The starting design is an antibody Fv modelled against the KEOPS complex Pcc1-like subunit from Methanobacteriaceae. Nothing here was measured: all structures and outcomes are computed predictions.

Target: MDNKNILKNIETIFEVEFNSENHAQIIYNSIKPELSFSRNDRSTTTIQLKNKSIIIEINSKDVVSLRASINSYVRWINLSMEILKI

Starting design: VH: QVQLVQSGAEVKKPGASVKVSCKGSGYTFTYNYMHWVRQAPGQRLEWIGEIYPPKRITKYNQKFKGRVTLTVDISASTAYMELSSLRSEDTAVYYCARGSPDGILNIWGQGTLVTVSS VL: DVVMTQSPLSLPVTPGEPASISCRSSQSVQESKYFKYLNWYLQKPGQSPQLLIYGASDRASGVPDRFSGSGSGTDFTLKISRVEAEDVGVYYCMQGLQLPHTFGQGTKVEIK

Predicted complex (target, then binder):
């Protein structure tokens, strides 16, 4: 008998708002390609550009994978801003 | 002001190749995807492919893969589309357009007419 | 390829009247329940296409608020609340979810 996890799925949606639509688009363009390289069976992430914001949806099977995903995307956004000097 | 300026009209014979240029100005060339879209006379717009200049990552419409090559010269802020083995049905206006990988194309070039005739 | 179908293909309007254009896709252009990859472009006579709406409902910078978009899944609509003479041209919907990105046939809006 497999052990069943009490937690089935965690759906998280968060918004990263920038000062301008241009900044949001620049960062979106830099991180959108990376989604295919970070995808795995424990979590999936989709993102969309909306006005001055990037909207991020993460579906995770457990809290550990959710935390890892959030940290990864926040880190990538921050690094992208530093590299693009915005 | 952000703009994309394309090379002039071309007349080609079947079997030849054409290379269309697209020079960006008023923005940092590496911040945006460059897409290529064509429109044959009286027809709908047709997506050809895209290139992301910083990484030179390309994606092509499979209809054109094998005949189309997208490249960039970052120092010249210029994108290129080369289409080989031209056929009469390749007669169209070819546009470059910058934007996002999901087709949010906020700036378009003026278009380049390529005519393929015997 | 995702087939995009617009209706009507020809739309004569009187200035000041509303206009509505439908776009239907052969499969969903929505990722998850939240993200819609449906864009609208206008090609005025003799001009390059210009972006009007992205993400089904968000107006591009500089686009007047008489333009609005709505819809989900496979069914989308562009509305012009009061058509002006400068709005004539061909309107295209476009999906950005699947490769190749594909456009509708176009809807020619003209003053009658």
């Amino acid at each position: 008998m497999d052990n069943k996890n009490i937690l089935k799925n965690i759906e998280t949606i968060f918004e990263v708002e920038f000062n301008s639509e241009n900044h949001a688009q620049i960062i979106y363009n830099s991180i959108k390609p990376e989604l295919s390289f970070s995808r795995n069976d424990r979590s999936t992430t989709t993102i969309q550009l909306k006005n001055k914001s990037i909207i991020i949806e993460i579906n995770s099977k457990d809290v550990v994978s959710l935390r890892a995903s959030i940290n990864s995307y926040v880190r990538w956004i921050n690094l992208s801003m530093e590299i693009l000097k915005i | 002001q952000v703009q994309l300026v394309q090379s002039g009209a071309e007349v080609k014979k079947p079997g030849a190749s054409v290379k269309v240029s697209c020079k960006g100005s008023g923005y940092t060339f590496t911040y945006n995807y460059m897409h290529w879209v064509r429109q044959a006379p009286g027809q709908r717009l047709e997506w050809i492919g895209e290139i992301y200049p910083p990484k030179r990552i390309t994606k092509y419409n499979q209809k054109f893969k094998g005949r189309v090559t997208l490249t960039v010269d970052i120092s010249a802020s210029t994108a290129y589309m080369e289409l080989s083995s031209l056929r009469s049905e390749d007669t169209a206006v070819y546009y470059c357009a910058r934007g996002s990988p999901d087709g949010i194309l906020n700036i378009w070039g003026q278009g380049t007419l390529v005519t393929v005739s015997s | 390829d995702v087939v995009m179908t617009q209706s009507p293909l020809s739309l004569p309007v009187t200035p000041g009247e509303p206009a509505s254009i439908s776009c239907r896709s052969s499969q969903s252009v929505q990722e998850s329940k939240y993200f819609k990859y449906l864009n609208w472009y206008l090609q005025k006579p003799g001009q390059s296409p210009q972006l009007l709406i992205y993400g089904a409902s968000d107006r591009a910078s500089g686009v007047p608020d008489r333009f609005s978009g709505s819809g989900s899944g496979t069914d989308f609509t562009l509305k012009i609340s009061r058509v002006e003479a400068e709005d004539v041209g061909v309107y295209y919907c476009m999906q950005g979810l699947q490769l190749p990105h594909t456009f509708g046939q176009g809807t020619k809006v003209e003053i009658k």

Numbering is sequential along each chain. Binder residues are marked VH or VL, and unmarked residues are the target's. The VH loops sit against a helical stretch from Gln25 to Glu34. VL mainly covers the neighbouring strands, including Glu11, Thr46 to Lys50, and Glu57. This is the first working design, and only a variant that outranks it takes its place.

What does VH Tyr52Phe + VL Glu31Arg + VL Lys33Arg + VL Gly96Ser do? The tyrosine rests on Asn29, the glutamate touches Thr46, the lysine pairs with Glu11, and the glycine has no regular partner.

Prediction: The variant ranks about the same and is not kept. VH Phe52 reaches Asn29, Ser30 and Pro33, the arginines preserve the old contacts, and the serine adds none. Elsewhere, hydrogen bonds to Gln25, Asn29 and Lys32 disappear while VH Asp102 gains a salt bridge to Lys32, so gains and losses may cancel.

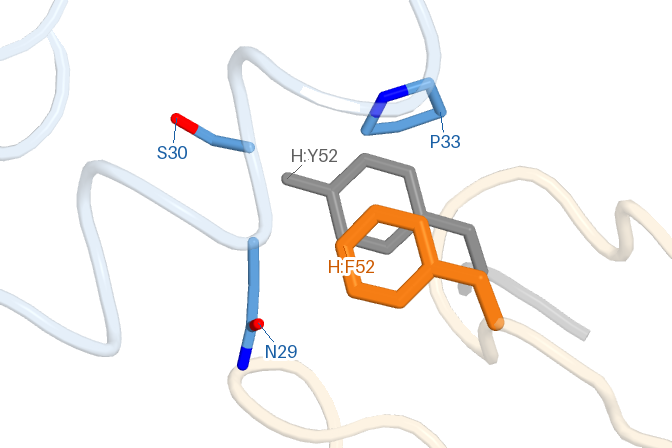
VH Tyr52Phe beside Asn29, Ser30 and Pro33, with the old side chain gray, the new one orange and target residues blue. The close-ups each come from a single predicted structure, whose polar contacts are dashed; the text counts only contacts that most of the models share.

How does VH Ser100Thr + VH Asp102Phe + VL Lys33Arg + VL Phe35Asn fare? Both VH residues touch Tyr28, VL Lys33 pairs with Glu11, and VL Phe35 lies across Thr46, Ile47, Gln48, Ile55 and Glu57.

Prediction: It ranks far lower and cannot be placed reliably on the target. Losing the VL ring or the aspartate's hydrogen bond to Tyr28 could be responsible, but no edit is isolated.

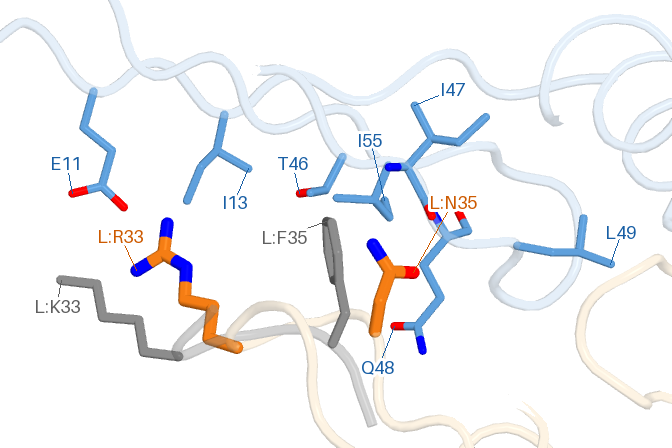
VL Phe35Asn + VL Lys33Arg laid onto the earlier pose, near Glu11, Ile13, Thr46 to Leu49 and Ile55.

What about VL Lys33Gly, at the salt bridge with Glu11?

Prediction: Predicted affinity is lower, and the placement becomes uncertain. Glycine offers the acidic Glu11 no charge and may also loosen the loop.

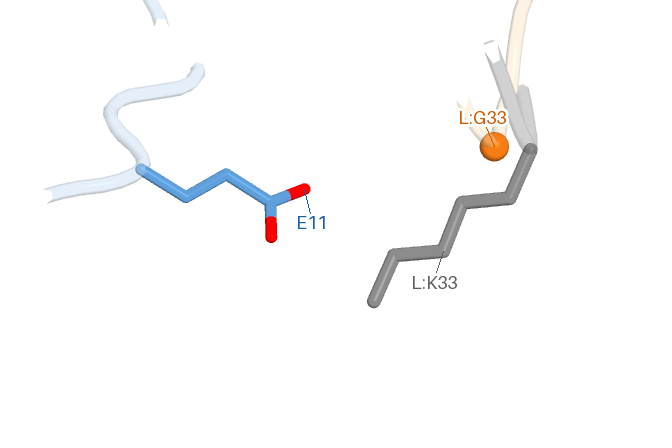
VL Lys33Gly beside Glu11.

What follows from VH Pro101Leu + VL Tyr54Trp? The proline lies against Lys32, and the framework tyrosine hydrogen-bonds to the backbone and side chain of Asn51.

Prediction: The pair ranks far lower, with no dependable model of the complex. Leucine frees a constrained backbone and tryptophan lacks the tyrosine hydroxyl; either could matter.

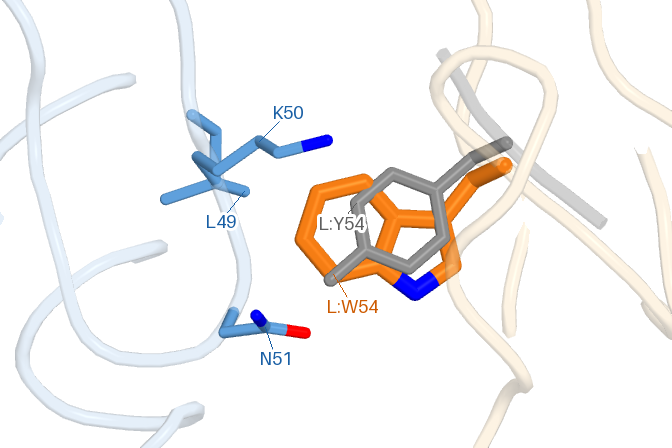
VL Tyr54Trp with Leu49, Lys50 and Asn51.

What happens with VH Gly99Arg, where the glycine backbone hydrogen-bonds to Asn29?

Prediction: Predicted affinity is much lower, and no clear binding arrangement emerges. A backbone this close to the helix probably leaves little room for arginine.

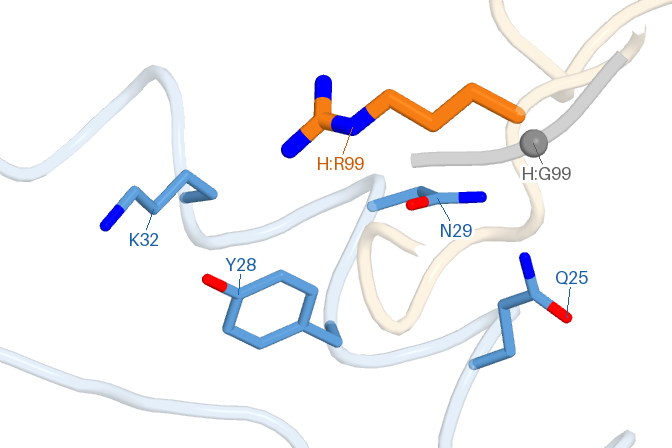
VH Gly99Arg laid onto the earlier pose, with Gln25, Tyr28, Asn29 and Lys32.

How does VH Tyr33Phe + VL Phe35Arg compare? VH Tyr33 touches Asn29, while VL Phe35 covers the strands around Ile47 and Ile55.

Prediction: This variant ranks far lower, and its position is unresolved. Putting a charge on a partly nonpolar patch is the likelier cause, though the lost VH hydroxyl may contribute.

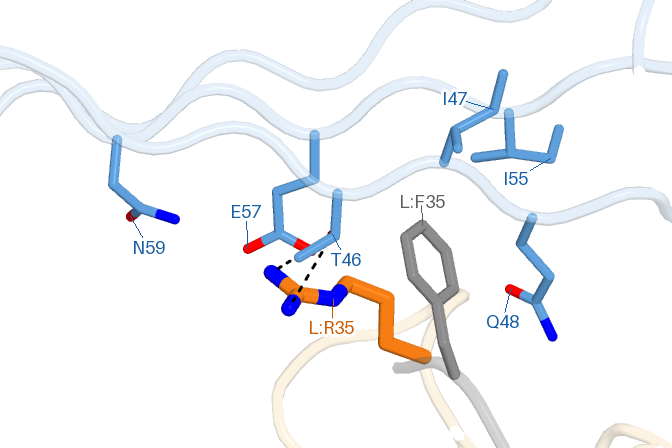
VL Phe35Arg among Thr46, Ile47, Gln48, Ile55, Glu57 and Asn59.

What comes of VH Ile104Gln + VL Leu99Thr? The isoleucine only grazes Gln25 and Leu49, and the leucine makes no consistent contact.

Prediction: The rank is essentially unchanged, so the working design stays. VH Gln104 brushes the same residues, and VL Glu31 gains a salt bridge to Lys32. Such lightly engaged positions seem to tolerate polar replacements.

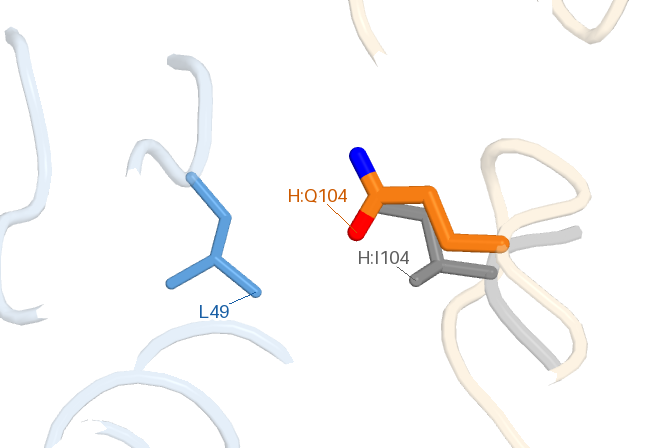
VH Ile104Gln near Leu49.

What does VH Pro101Gly do, where the ring meets Lys32?

Prediction: It ranks far lower and gives no trustworthy pose. Proline likely supplies both a packing surface and stiffness to CDR-H3, and glycine offers neither.

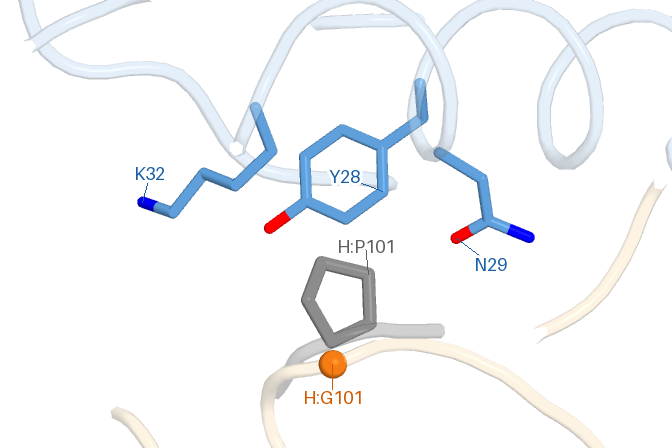
VH Pro101Gly with Tyr28, Asn29 and Lys32.

And VH Tyr31Leu? This tyrosine rests on Ile26 and Leu84, hydrogen-bonds to the Leu84 backbone, and bonds to Asn29 through its own backbone.

Prediction: Predicted affinity is about level, and the edit is not adopted. Leucine keeps the packing and the Asn29 bond but loses the bond to Leu84, while some contacts shift elsewhere. Nonpolar bulk appears to matter more here than the hydroxyl.

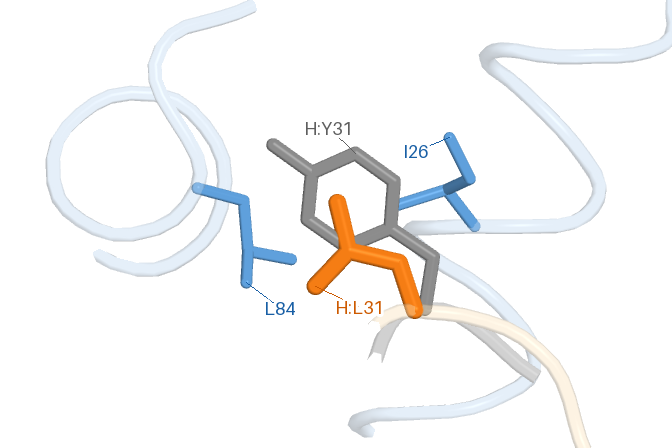
VH Tyr31Leu beside Ile26 and Leu84.

What is the effect of VH Ser100Thr alone, where serine touches Tyr28?

Prediction: The variant ranks higher and becomes the working design. Threonine touches Gln25 as well as Tyr28, so its extra methyl probably fills space along the helix. VH Tyr52 also reaches Pro33, while VL Tyr37 loses its hydrogen bond to Lys32. The earlier drop in a variant containing this edit thus likely came from its companions.

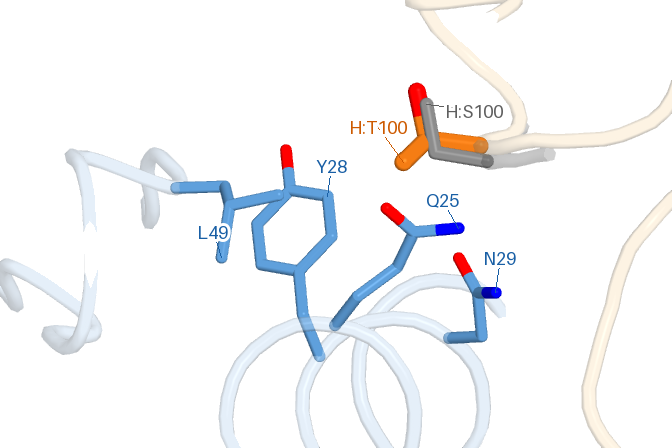
VH Ser100Thr with Gln25, Tyr28, Asn29 and Leu49.

How does VH Asn32Asp + VL Lys36Met fare? The asparagine hydrogen-bonds to Gln25, and the lysine's backbone to Gln48.

Prediction: Predicted affinity is higher, and both edits join the working design. VH Asp32 bonds to both Gln25 and Asn29, VL Met36 retains the backbone bond, and VH Ile104 loses its packing against Leu49. A carboxylate accepting hydrogen bonds from neighbouring amides is a plausible reason, but the edits are not tested apart.

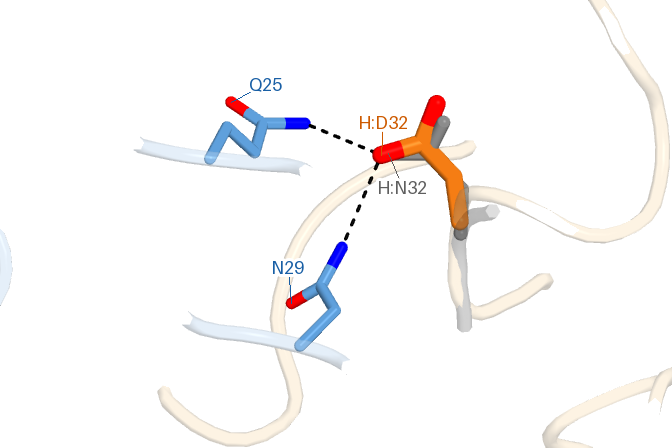
VH Asn32Asp beside Gln25 and Asn29.

What about VL Arg59Tyr, at a residue that just skims Asn51?

Prediction: It ranks lower. The tyrosine finds no lasting partner, and so small a contact change does not explain the drop.

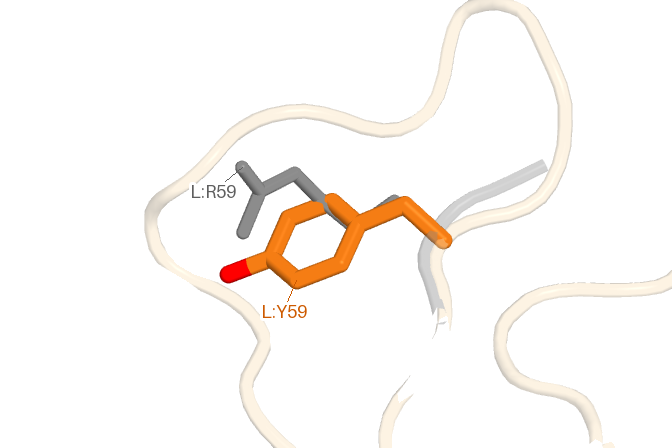
VL Arg59Tyr, with no target residue close enough to draw.

What does VL Tyr54Trp do by itself, where tyrosine hydrogen-bonds to the Asn51 backbone?

Prediction: Predicted affinity is far lower, and the binder has no settled position. The larger ring probably cannot reproduce the bond and may crowd the site. This edit could account for the earlier loss alongside VH Pro101Leu.

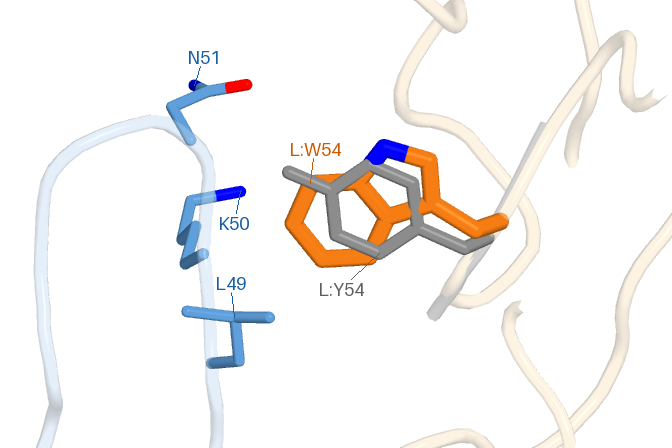
VL Tyr54Trp near Leu49, Lys50 and Asn51.

What results from VH Pro101Ala + VH Asn106Leu? The proline contacts Lys32, and the asparagine hydrogen-bonds to Gln25.

Prediction: The variant ranks much lower. Alanine merely brushes Asn29, leucine hardly reaches Gln25, and VH Asp102 loses the salt bridge to Lys32 that it makes in the working design. Contacts gained elsewhere apparently cannot compensate. The result fits a need for proline, although the lost amide may share the blame.

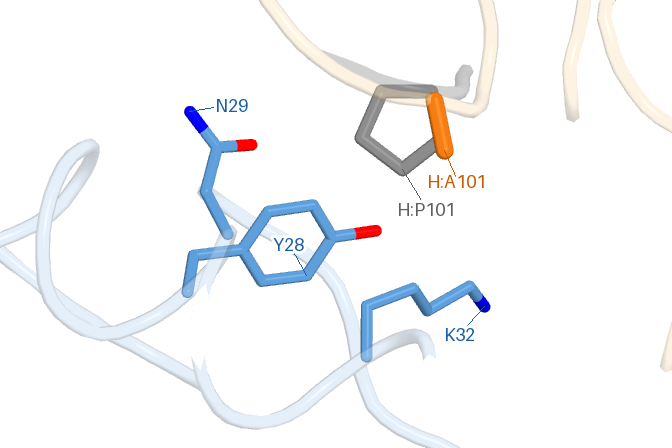
VH Pro101Ala with Tyr28, Asn29 and Lys32.

How does VH Asp102Met + VL Phe35Val compare? The aspartate bonds to Tyr28 and pairs with Lys32, and the phenylalanine spans the patch around Ile47 and Ile55.

Prediction: It ranks far lower, with no reliable docking. Methionine cannot replace the polar bonds, and valine may be too small to cover the patch. Their separate effects are unknown.

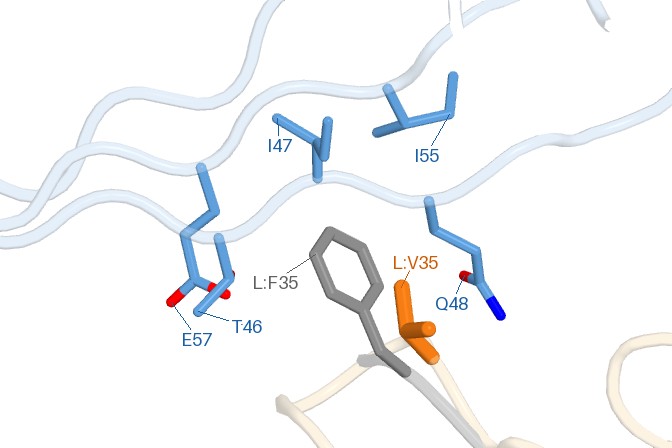
VL Phe35Val laid onto the earlier pose, with Thr46, Ile47, Gln48, Ile55 and Glu57.

What happens with VL Tyr54Ala, again at the bond to the Asn51 backbone?

Prediction: Predicted affinity is lower. Alanine makes no stable contact. Since both a smaller and a larger residue lose ground, the site seems to favor tyrosine's particular reach and hydroxyl.

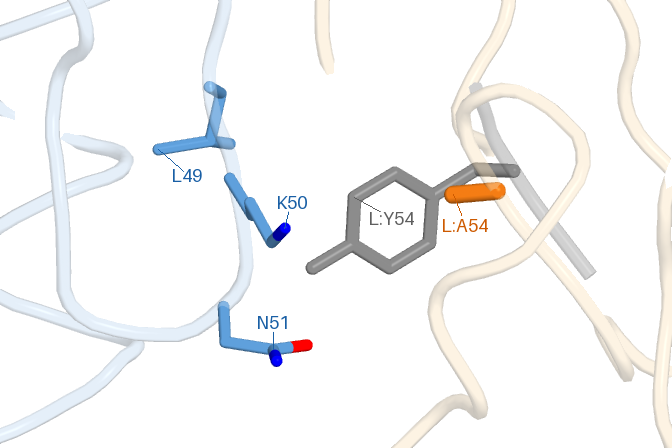
VL Tyr54Ala with Leu49, Lys50 and Asn51.

And VL Lys33Arg on its own, opposite Glu11?

Prediction: The rank barely moves, and lysine stays. Arginine preserves the salt bridge, while VH Tyr52 slips off Pro33. Set beside the glycine result, this suggests that either long, positive side chain serves.

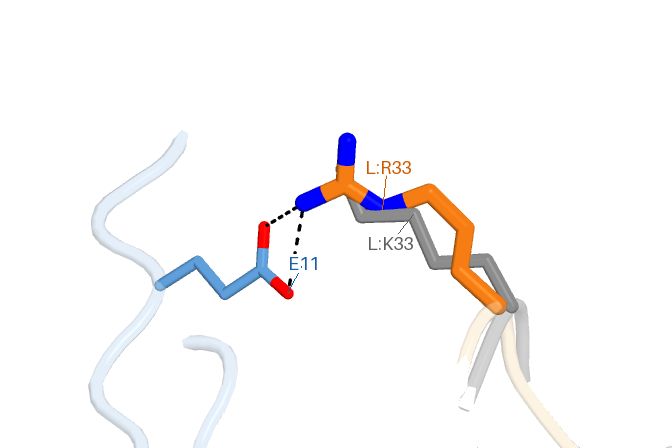
VL Lys33Arg beside Glu11.

What does VH Thr30Ala + VH Asp32Gln + VH Arg56Gly + VL Asp58Trp do? VH Asp32 bonds to Gln25 and Asn29, VL Asp58 forms a salt bridge with Lys50, and the other two have no regular target partners.

Prediction: The variant ranks higher, and all four edits are carried forward. VH Gln32 keeps those bonds, adds one to Asn22 and lies against Gln25. VL Trp58 trades the salt bridge for packing against Gln48 and Lys50, while VH Ala30 and VH Gly56 stay unengaged. Among other shifts, Lys32 now pairs with VL Glu31 instead of VH Asp102. Glutamine's reach and tryptophan's broad face may both help, but neither can be credited alone.

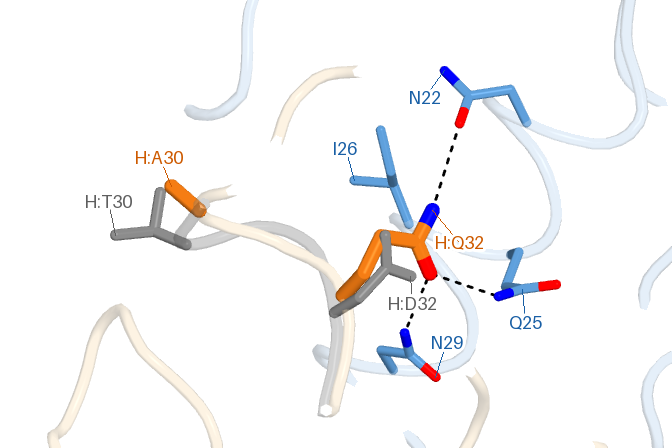
VH Asp32Gln + VH Thr30Ala with Asn22, Gln25, Ile26 and Asn29.

Which design ranks highest overall?

It carries VH Thr30Ala + VH Asn32Gln + VH Arg56Gly + VH Ser100Thr + VL Lys36Met + VL Asp58Trp. It ranks far higher than the start, and its interface is predicted with moderate confidence.

Final design: VH: QVQLVQSGAEVKKPGASVKVSCKGSGYTFAYQYMHWVRQAPGQRLEWIGEIYPPKGITKYNQKFKGRVTLTVDISASTAYMELSSLRSEDTAVYYCARGTPDGILNIWGQGTLVTVSS VL: DVVMTQSPLSLPVTPGEPASISCRSSQSVQESKYFMYLNWYLQKPGQSPQLLIYGASWRASGVPDRFSGSGSGTDFTLKISRVEAEDVGVYYCMQGLQLPHTFGQGTKVEIK

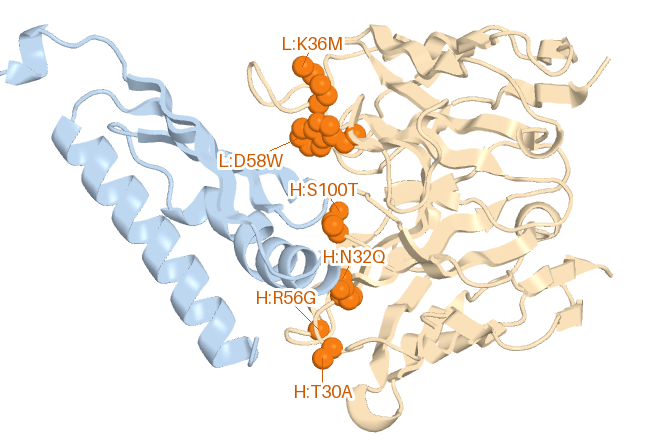
The whole final complex, with the target pale blue, the binder pale orange and side chains that differ from the start as orange spheres.

What does this target want from a binder?

Along the helix, the predictions favor a compact, constrained CDR-H3: glycine at VH 99, threonine at VH 100 and proline at VH 101. The threonine is the only gain traced to a single edit. They also favor tyrosine or leucine at VH 31 against Ile26 and Leu84. On the weaker evidence of combined edits, they favor aspartate at VH 102 beside Tyr28, asparagine at VH 106, and a hydrogen-bonding residue such as glutamine at VH 32 among Asn22, Gln25 and Asn29.

On the strand side, the predictions favor aromatic rings: tyrosine at VL 54 for Asn51 and, again from combined edits, phenylalanine at VL 35 and tryptophan at VL 58. Lysine or arginine suits VL 33, although its salt bridge is not among the final design's contacts.

They argue against arginine at VH 99, glycine at VH 101 or VL 33, tryptophan or alanine at VL 54, and tyrosine at VL 59. Every variant that gives up VH Pro101 or VL Phe35 has far lower predicted affinity.